The starting design was an antibody Fv modelled against a type II toxin-antitoxin system RelE/ParE family toxin from Cytophagales. It sat across a mostly helical face of the target, held by two heavy-chain loops and two light-chain loops. Every structure and every verdict on binding came from computation, not measurement.

Target sequence: MDSGTEIIWRDEAKEDFRDALQYLSRSSLRYTEQWVDELNRKLTLLATFPEMGRIVPEKNTSFFREILVGKYRVLYIYLQKTITIVAIRHSASDVDRIQ

Starting design: VH: EVQLVESGAEVKKPGSSVKVSCKASGDNAKLLTISWVRQAPGQGLEWMGGITPILEYTNYAQKFQGRVTITADESTSTAYMELSSLRSEDTAVYYCARNGPTNKPIVFSFGVLLVWGQGTTVTVSS VL: QSALTQPASVSGSLGQSVTISCTGSSSDMGDDNSVSWYQQHPGKAPNLMIYDNKRPSGVSNRFSGSKSGNTASLTISGLQAEDEADYYCSSSAFLKPVVFGGGTKLTVL

Predicted structure:
Amino acid sequence: MDSGTEIIWRDEAKEDFRDALQYLSRSSLRYTEQWVDELNRKLTLLATFPEMGRIVPEKNTSFFREILVGKYRVLYIYLQKTITIVAIRHSASDVDRIQ
Amino acid sequence: EVQLVESGAEVKKPGSSVKVSCKASGDNAKLLTISWVRQAPGQGLEWMGGITPILEYTNYAQKFQGRVTITADESTSTAYMELSSLRSEDTAVYYCARNGPTNKPIVFSFGVLLVWGQGTTVTVSS
Amino acid sequence: QSALTQPASVSGSLGQSVTISCTGSSSDMGDDNSVSWYQQHPGKAPNLMIYDNKRPSGVSNRFSGSKSGNTASLTISGLQAEDEADYYCSSSAFLKPVVFGGGTKLTVL
């Protein structure tokens, strides 16, 4: 019996996740594991509170939301009791470099 | 309460391929993480690889890299292992196994194998 | 050649205790690795007995596990005839391949 909000992943988001894993793990397996643990914790919360993510300002719509996991933005849509993870993007690191 | 049921025994010729299926059933029939472990007659256990199906993430033992392909279909709760370019040394029992109980949505440890399939005997002979 | 080294065989009398060792490199047996132990009777699938120092539900408290340095140990107390089997250690870690020991045949005398 499915007892919560379903989380599914679009193919692009799966590729984004695999890319993030590979990138992070080249630097530190320990940090990468902590990052996955944080992601797991937030996904569990998201299943309980599907609208906890902030509206994505770049999309200028009410459909796209995001949560933050380390320096990554996890973009999703919530419709019909289903959370769809649509992309994972590194946050705006160019601003950090200027500073 | 989850059970893993594997496909039936296979007899194969050298140079061919085999694809073994592993279906999860029972009250909590989610794959989570599936590993494939083989055992040649009179020999020990040998990990071949594993998959985290929700993200289609695979990891393979170096020995099998290039010959093994592990896939999963979450809609049918079924994982697959395909081994190509078979040799007589590939004669073994092939087990699928699922990582132990966890509340985590995503798992990337392929050990701590709590639930095992019954094993699939693959015989490679000419 | 197994990445983890176990004795080929061990024996003990009914009611006694036996310890099976499992030794590997620091990369396979260090603090970031989880060690698990499997019992296998002839013709059967392996059965998880221990992961680190914990027992899965349904496993007798006669089985215990420990690790010191790069050596893990499985201890079976109060040996019973049904304990006669092959025993494998295994090491796993986040994103790493799983490795097994070569196996130990336990004979109950």
């Amino acid at each position: 019996m499915d007892s919560g909000t379903e989380i599914i992943w679009r193919d692009e988001a799966k590729e984004d996740f695999r890319d993030a894993l590979q990138y992070l793990s080249r630097s530190s397996l320990r940090y990468t594991e902590q990052w996955v643990d944080e992601l797991n914790r937030k996904l569990t919360l998201l299943a309980t509170f599907p609208e906890m993510g902030r509206i994505v300002p770049e999309k200028n719509t009410s459909f796209f939301r995001e949560i933050l996991v380390g320096k990554y933005r996890v973009l999703y849509i919530y419709l019909q009791k289903t959370i769809t993870i649509v992309a994972i993007r590194h946050s705006a690191s160019d601003v950090d470099r200027i500073q | 309460e989850v059970q893993l049921v594997e496909s039936g025994a296979e007899v194969k010729k050298p140079g061919s391929s085999v694809k073994v299926s592993c279906k999860a059933s029972g009250d909590n029939a989610k794959l989570l993480t599936i590993s494939w472990v083989r055992q040649a007659p009179g020999q020990g256990l040998e990990w071949m690889g594993g998959i985290t199906p929700i993200l289609e993430y695979t990891n393979y033992a170096q020995k099998f890299q290039g010959r093994v392909t592990i896939t999963a279909d979450e809609s049918t709760s079924t994982a697959y292992m395909e081994l190509s370019s078979l040799r007589s040394e590939d004669t073994a029992v092939y087990y699928c196994a699922r990582n132990g109980p966890t509340n985590k949505p995503i798992v990337f440890s392929f050990g701590v194998l709590l639930v095992w399939g019954q094993g699939t005997t693959v015989t490679v002979s000419s | 050649q197994s990445a983890l080294t176990q004795p080929a065989s061990v024996s003990g009398s009914l009611g006694q205790s036996v310890t099976i060792s499992c030794t590997g490199s620091s990369s396979d047996m260090g603090d970031d690795n989880s060690v698990s132990w499997y019992q296998q009777h002839p013709g059967k699938a392996p059965n998880l007995m221990i992961y680190d120092n914990k027992r899965p539900s349904g496993v007798s408290n006669r089985f215990s596990g420990s690790k010191s340095g790069n050596t893990a140990s499985l201890t079976i107390s109060g040996l019973q005839a049904e304990d006669e089997a092959d025993y494998y250690c295994s090491s796993s870690a986040f994103l790493k391949p799983v490795v097994f020991g070569g196996g130990t045949k336990l004979t109950v005398l």

Residues were numbered sequentially along each chain, not by an antibody convention. Heavy Ile54, Leu55 and Tyr57 in CDR-H2, with heavy Ile106 and Phe108 in CDR-H3, covered a hydrophobic patch formed by target Trp9, Phe17, Leu21 and Val36. Light Phe94 and Leu95 in CDR-L3 extended the cover to target Leu29 and Thr32. Salt bridges joined heavy Glu56 to target Lys14, heavy Lys104 to target Asp37, and light Asp32 in CDR-L1 to target Arg30. Each mutant was built on and compared with the template, meaning the best design so far.

With histidine in place of light Phe94 and tyrosine in place of light Lys96, the predicted binding outlook was strongly negative. The phenylalanine had rested against target Thr32, Glu33 and Val36, while the lysine only grazed Leu29. The mutant could not be placed reliably on the target, so its contacts offered no explanation, and neither swap could be blamed alone.

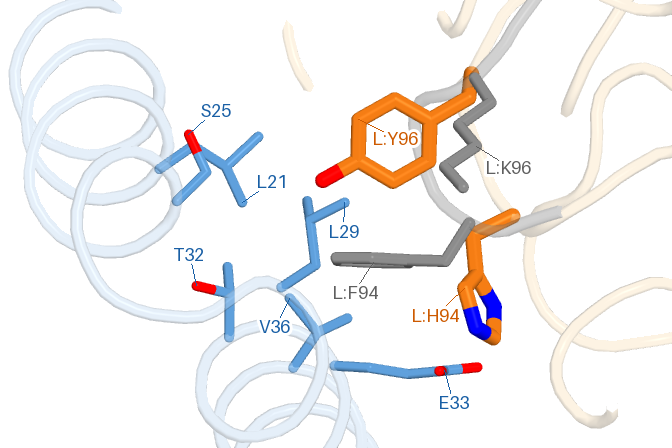
Histidine in place of light Phe94 and tyrosine in place of light Lys96 are overlaid on the template's pose near target Leu29, Thr32 and Val36, with old side chains gray, new ones orange and target residues blue. Each close-up shows one of several predicted models, with close polar atoms joined by dashes; the discussion ignores those that don't recur across predictions.

The binder with glutamine in place of heavy Leu55 and arginine in place of heavy Tyr57 was predicted to fall far short of the template. Leucine had packed against target Trp9, Lys14 and Phe17, and tyrosine against Leu21. No dependable pose emerged, though two polar side chains would plausibly be poor partners for this largely nonpolar surface.

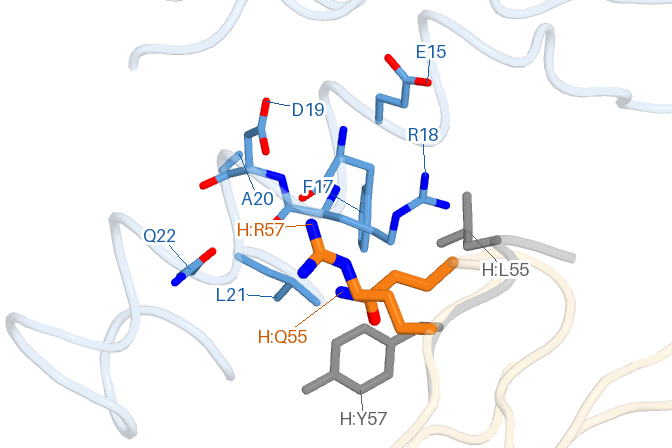
Glutamine in place of heavy Leu55 and arginine in place of heavy Tyr57 are overlaid on the template's pose near target Phe17, Arg18 and Leu21.

Once alanine was introduced in place of heavy Pro53, the predicted interaction strengthened. Neither residue kept a lasting contact with the target, so direct contacts did not explain the gain. Proline restricts the backbone, and removing it may have let the neighbouring CDR-H2 residues settle more comfortably. This mutant became the template.

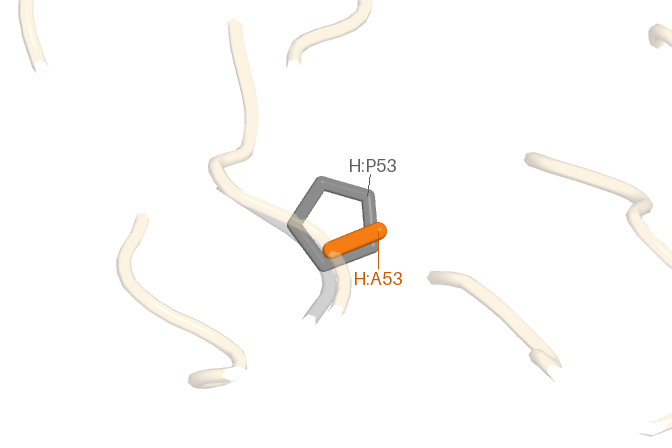
Alanine is shown in place of heavy Pro53, with no target residue near enough to draw.

Engineered into the template, arginine in place of heavy Ile106 greatly loosened predicted binding. Isoleucine had lain against target Trp9 and Leu43, with a backbone hydrogen bond to Asn40. Arginine found no stable partner, the pose moved, and heavy Ile54 lost its hold on target Trp9. A long, charged side chain apparently could not be accommodated at this hydrophobic site.

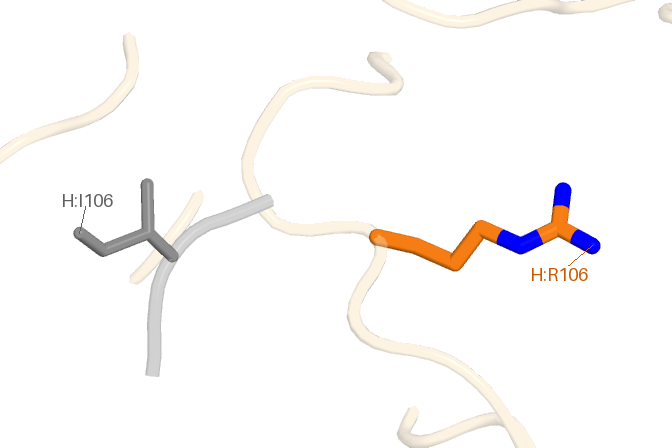
Arginine is shown in place of heavy Ile106, with the old binder laid onto the new pose and no target residue near enough to draw.

For tryptophan in place of heavy Leu55 and arginine in place of heavy Glu56, the computed outlook was negative. Tryptophan still reached target Trp9, Lys14 and Phe17, but the backbone hydrogen bond to Arg18 disappeared. Arginine gave up glutamate's salt bridge to target Lys14 and made no lasting contact. Either the bulky ring or a positive charge near a basic stretch of the target could have been responsible.

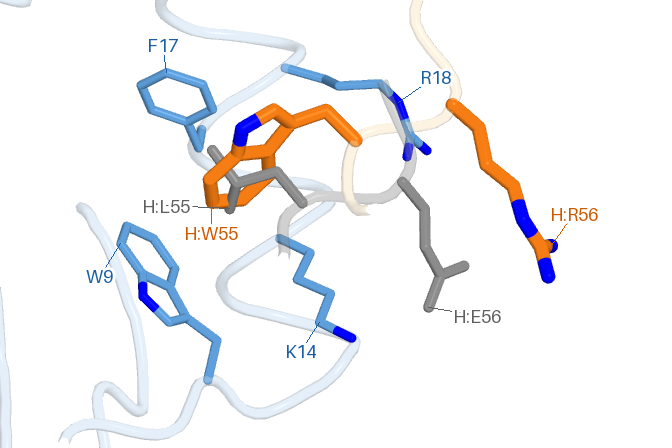
Tryptophan in place of heavy Leu55 and arginine in place of heavy Glu56 appear with target Trp9, Lys14, Phe17 and Arg18.

The binder with tyrosine in place of heavy Phe108 underperformed the template in the prediction. Phenylalanine had nestled among target Phe17, Leu21 and Val36. Tyrosine kept only Val36 of these and hydrogen-bonded to target Asp37, which lost its salt bridge with heavy Lys104. The added hydroxyl probably drew the ring toward a polar partner at the expense of more valuable packing.

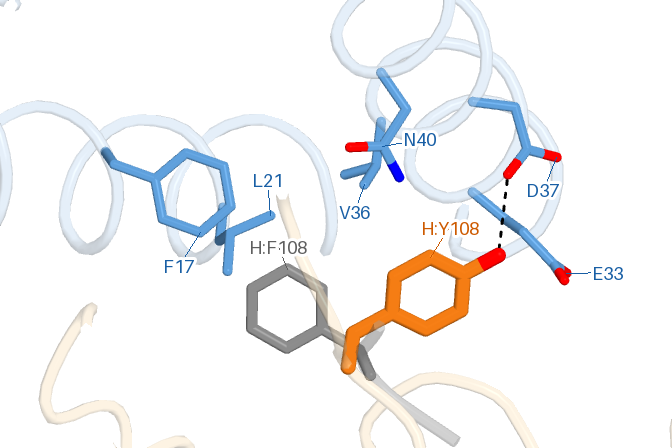
Tyrosine in place of heavy Phe108 appears with target Phe17, Leu21, Val36 and Asp37.

Once glutamate stood in place of heavy Tyr57 and arginine in place of heavy Lys104, the modelled interaction weakened sharply. In this template, tyrosine had touched target Arg18 and Leu21. Glutamate formed a salt bridge with Arg18 but abandoned Leu21, and its neighbours heavy Leu55 and Glu56 lost their links to target Trp9 and Lys14, respectively. Arginine retained lysine's bridge to target Asp37, making the CDR-H2 swap the likelier cause, although it was not tested alone.

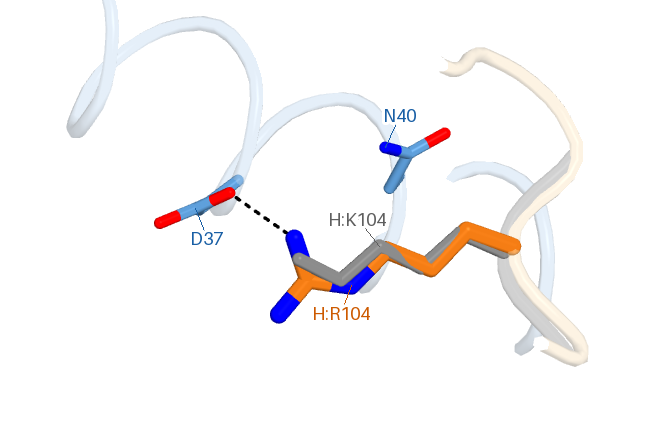
Arginine in place of heavy Lys104 appears with target Asp37 and Asn40.

Built into the template together, aspartate in place of heavy Lys104 and arginine in place of heavy Phe108 loosened predicted binding. Aspartate leaned on target Asn40 instead of bridging to Asp37. Arginine left target Phe17, Leu21 and Val36 to pair with Glu33 and Asp37. The new salt bridges seemingly did not repay the lost contacts, perhaps because charged groups must shed water to pair.

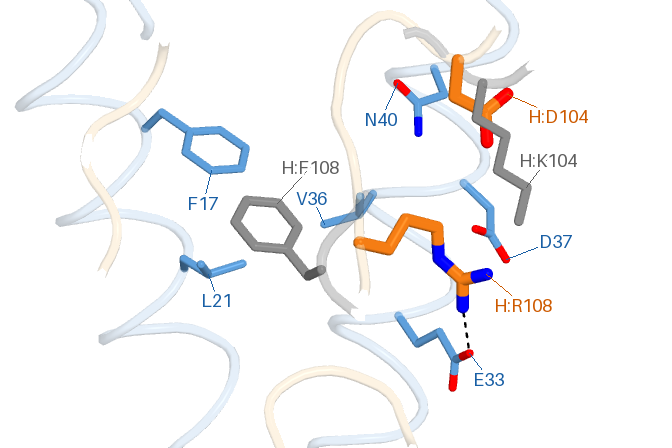
Aspartate in place of heavy Lys104 and arginine in place of heavy Phe108 appear with target Phe17, Glu33, Asp37 and Asn40.

With valine in place of heavy Leu55 and arginine in place of heavy Gly100, the predicted outlook was positive. Valine preserved the packing against target Trp9 and Phe17 and the backbone hydrogen bond to Arg18, while heavy Glu56 took over the packing against target Lys14. Heavy position 100 made no sustained contact before or after, but heavy Ile106 in the same loop now reached target Leu39. A closer fit or a reshaped CDR-H3 could have contributed, and both swaps were carried into the new template.

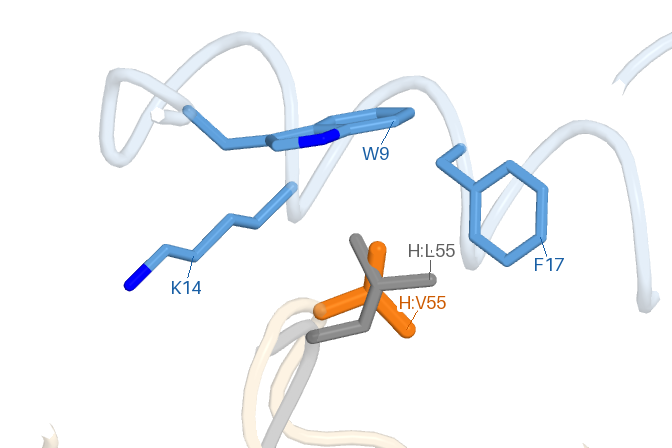
Valine in place of heavy Leu55 appears with target Trp9, Lys14 and Phe17.

The binder with histidine in place of heavy Ile54 was expected to bind less well than the template. Isoleucine had pressed against target Trp9, whereas histidine merely brushed Trp9 and Lys14. The more polar ring was probably a poorer match for the tryptophan than a branched hydrocarbon.

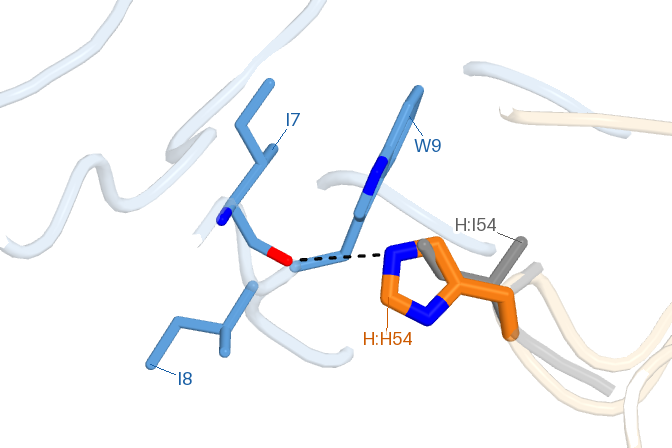
Histidine in place of heavy Ile54 appears with target Ile7, Ile8 and Trp9.

Once asparagine was put in place of heavy Lys104 and tyrosine in place of light Leu95, the computed interaction weakened. Lysine by now only skimmed target Asp37 and Asn40, and asparagine settled against Asn40. Tyrosine kept leucine's contacts with target Leu21 and Leu29 and added a hydrogen bond to Ser25. These apparent gains left the decline unexplained.

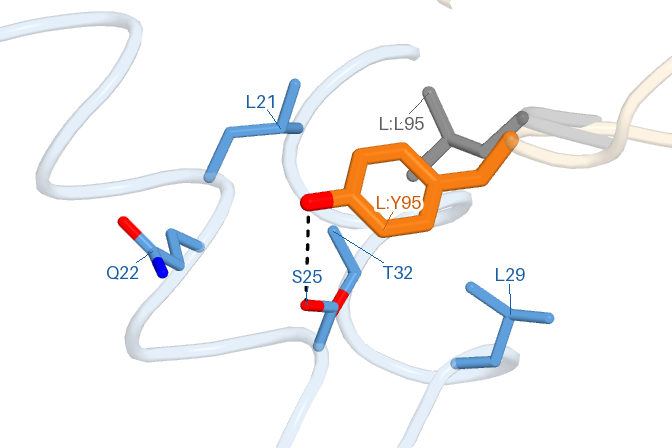
Tyrosine in place of light Leu95 appears with target Leu21, Ser25 and Leu29.

Engineered into the template, glutamine in place of both heavy Val55 and heavy Ile106 loosened predicted binding severely. The backbone hydrogen bonds to target Arg18 and Asn40 survived. However, heavy position 55 lost target Trp9, and heavy position 106 lost Trp9, Phe17, Leu39 and Leu43. This suggested that the backbone bonds were not enough without nonpolar side chains alongside them.

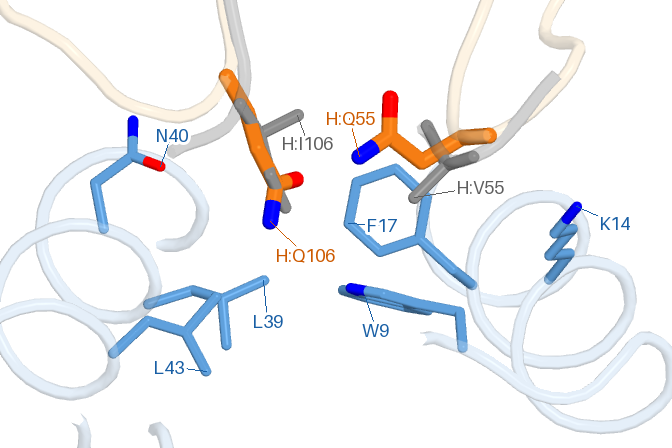
Glutamines in place of heavy Val55 and Ile106 appear with target Trp9, Phe17, Leu39, Asn40 and Leu43.

For methionine in place of light Lys96, the predicted outlook was neutral. Both side chains made only glancing contact with target Leu29, so the positive charge seemed to contribute little. The swap was not kept.

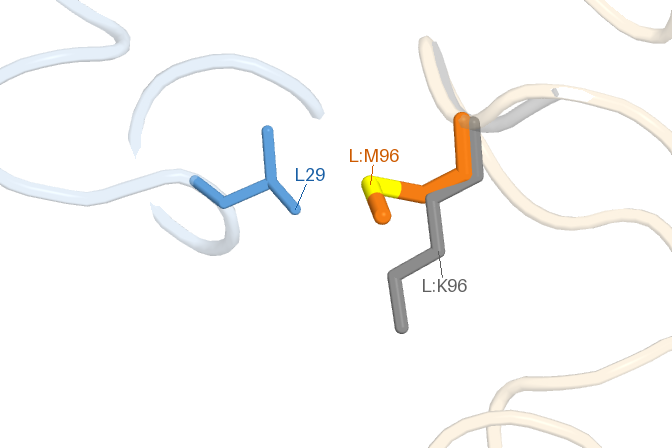
Methionine in place of light Lys96 appears with target Leu29.

The binder with glycine in place of heavy Asn103 roughly matched the template in predicted binding. Asparagine's faint contact with target Thr44 vanished, as did the packing of heavy Ile106 against target Leu39. Neither appeared essential, and the template stayed as it was.

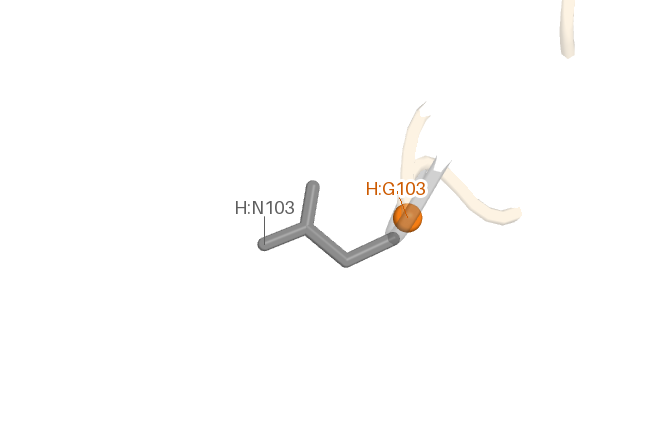
Glycine is shown in place of heavy Asn103, with no target residue near enough to draw.

Once valine was introduced in place of heavy Asn103, the modelled interaction persisted almost unaltered. Valine, like asparagine, scarcely reached target Thr44, as befitted a position on the rim. Light Asp32 regained its salt bridge to target Arg30 without evident benefit, and the swap was set aside.

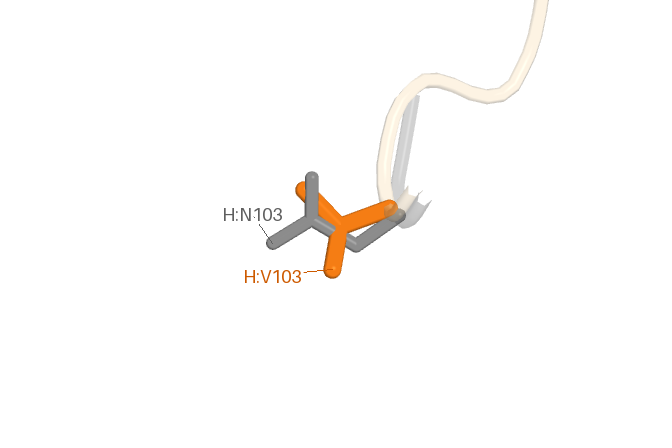
Valine is shown in place of heavy Asn103, with no target residue near enough to draw.

Built into the template, lysine in place of heavy Ile54 and tyrosine in place of heavy Glu56 loosened computed binding. Lysine stayed against target Trp9 and added a hydrogen bond to the backbone of Ile7. Tyrosine forfeited glutamate's packing and salt bridge with target Lys14 and hardly met Arg18, while heavy Ile106 slipped off target Phe17 and Leu39. These losses plausibly outweighed the new bond, though the two swaps could not be separated.

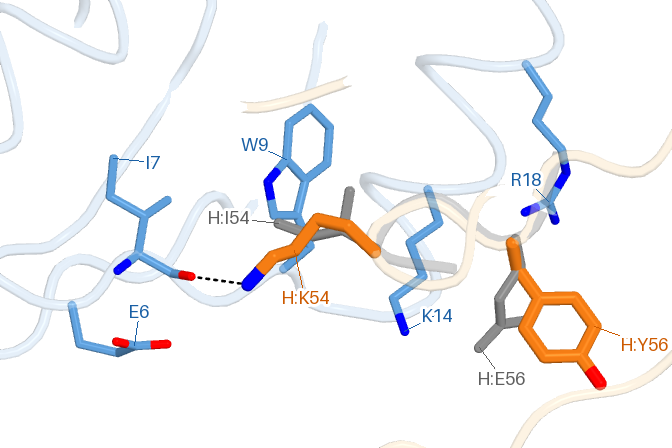
Lysine in place of heavy Ile54 and tyrosine in place of heavy Glu56 appear with target Ile7, Trp9, Lys14 and Arg18.

With glutamine in place of light Phe94, the predicted outlook was neutral. Phenylalanine had spanned target Leu29, Thr32, Glu33 and Val36, whereas glutamine hydrogen-bonded to Asp37. Light Leu95 picked up target Thr32 and Glu33, which together with the new bond may have offset the missing ring and some lost CDR-H3 packing. The template was retained.

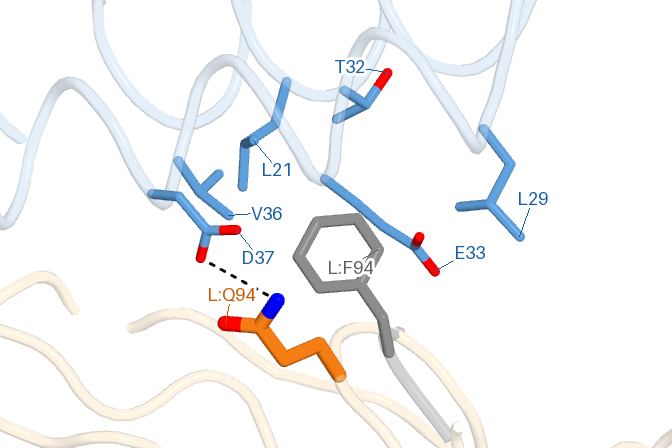
Glutamine in place of light Phe94 appears with target Leu29, Thr32, Glu33, Val36 and Asp37.

The best design of the series carried alanine in place of heavy Pro53, valine in place of heavy Leu55 and arginine in place of heavy Gly100. It ranked far above the starting design in predicted binding, and its interface was modelled with confidence.

Final design: VH: EVQLVESGAEVKKPGSSVKVSCKASGDNAKLLTISWVRQAPGQGLEWMGGITAIVEYTNYAQKFQGRVTITADESTSTAYMELSSLRSEDTAVYYCARNRPTNKPIVFSFGVLLVWGQGTTVTVSS VL: QSALTQPASVSGSLGQSVTISCTGSSSDMGDDNSVSWYQQHPGKAPNLMIYDNKRPSGVSNRFSGSKSGNTASLTISGLQAEDEADYYCSSSAFLKPVVFGGGTKLTVL

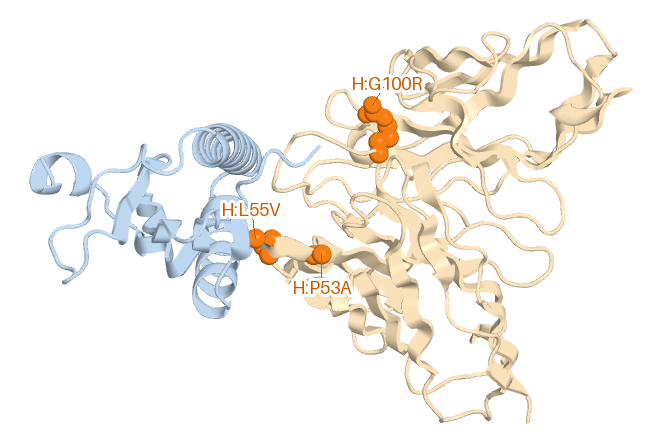
The whole final complex is shown with the target pale blue, the binder pale orange and the side chains that differ from the start as orange spheres.

Overall, the predictions favored a binder that covered target Trp9, Phe17, Leu21 and their neighbours with nonpolar side chains. Single swaps gave the clearest support to isoleucine at heavy 106 and 54, phenylalanine at heavy 108, and alanine over proline at heavy 53. Paired swaps pointed less directly to a compact aliphatic residue at heavy 55, alongside arginine at heavy 100. They also supported glutamate at heavy 56 facing target Lys14, and tyrosine at heavy 57 and leucine at light 95 over target Leu21.

The edges allowed more freedom in the models: heavy 103 accepted glycine or valine, light 96 methionine and light 94 glutamine, although histidine at light 94 with tyrosine at light 96 fared very poorly. The main thing to avoid was charge or polarity in the hydrophobic centre, where even new hydrogen bonds and salt bridges were not predicted to make up for lost packing.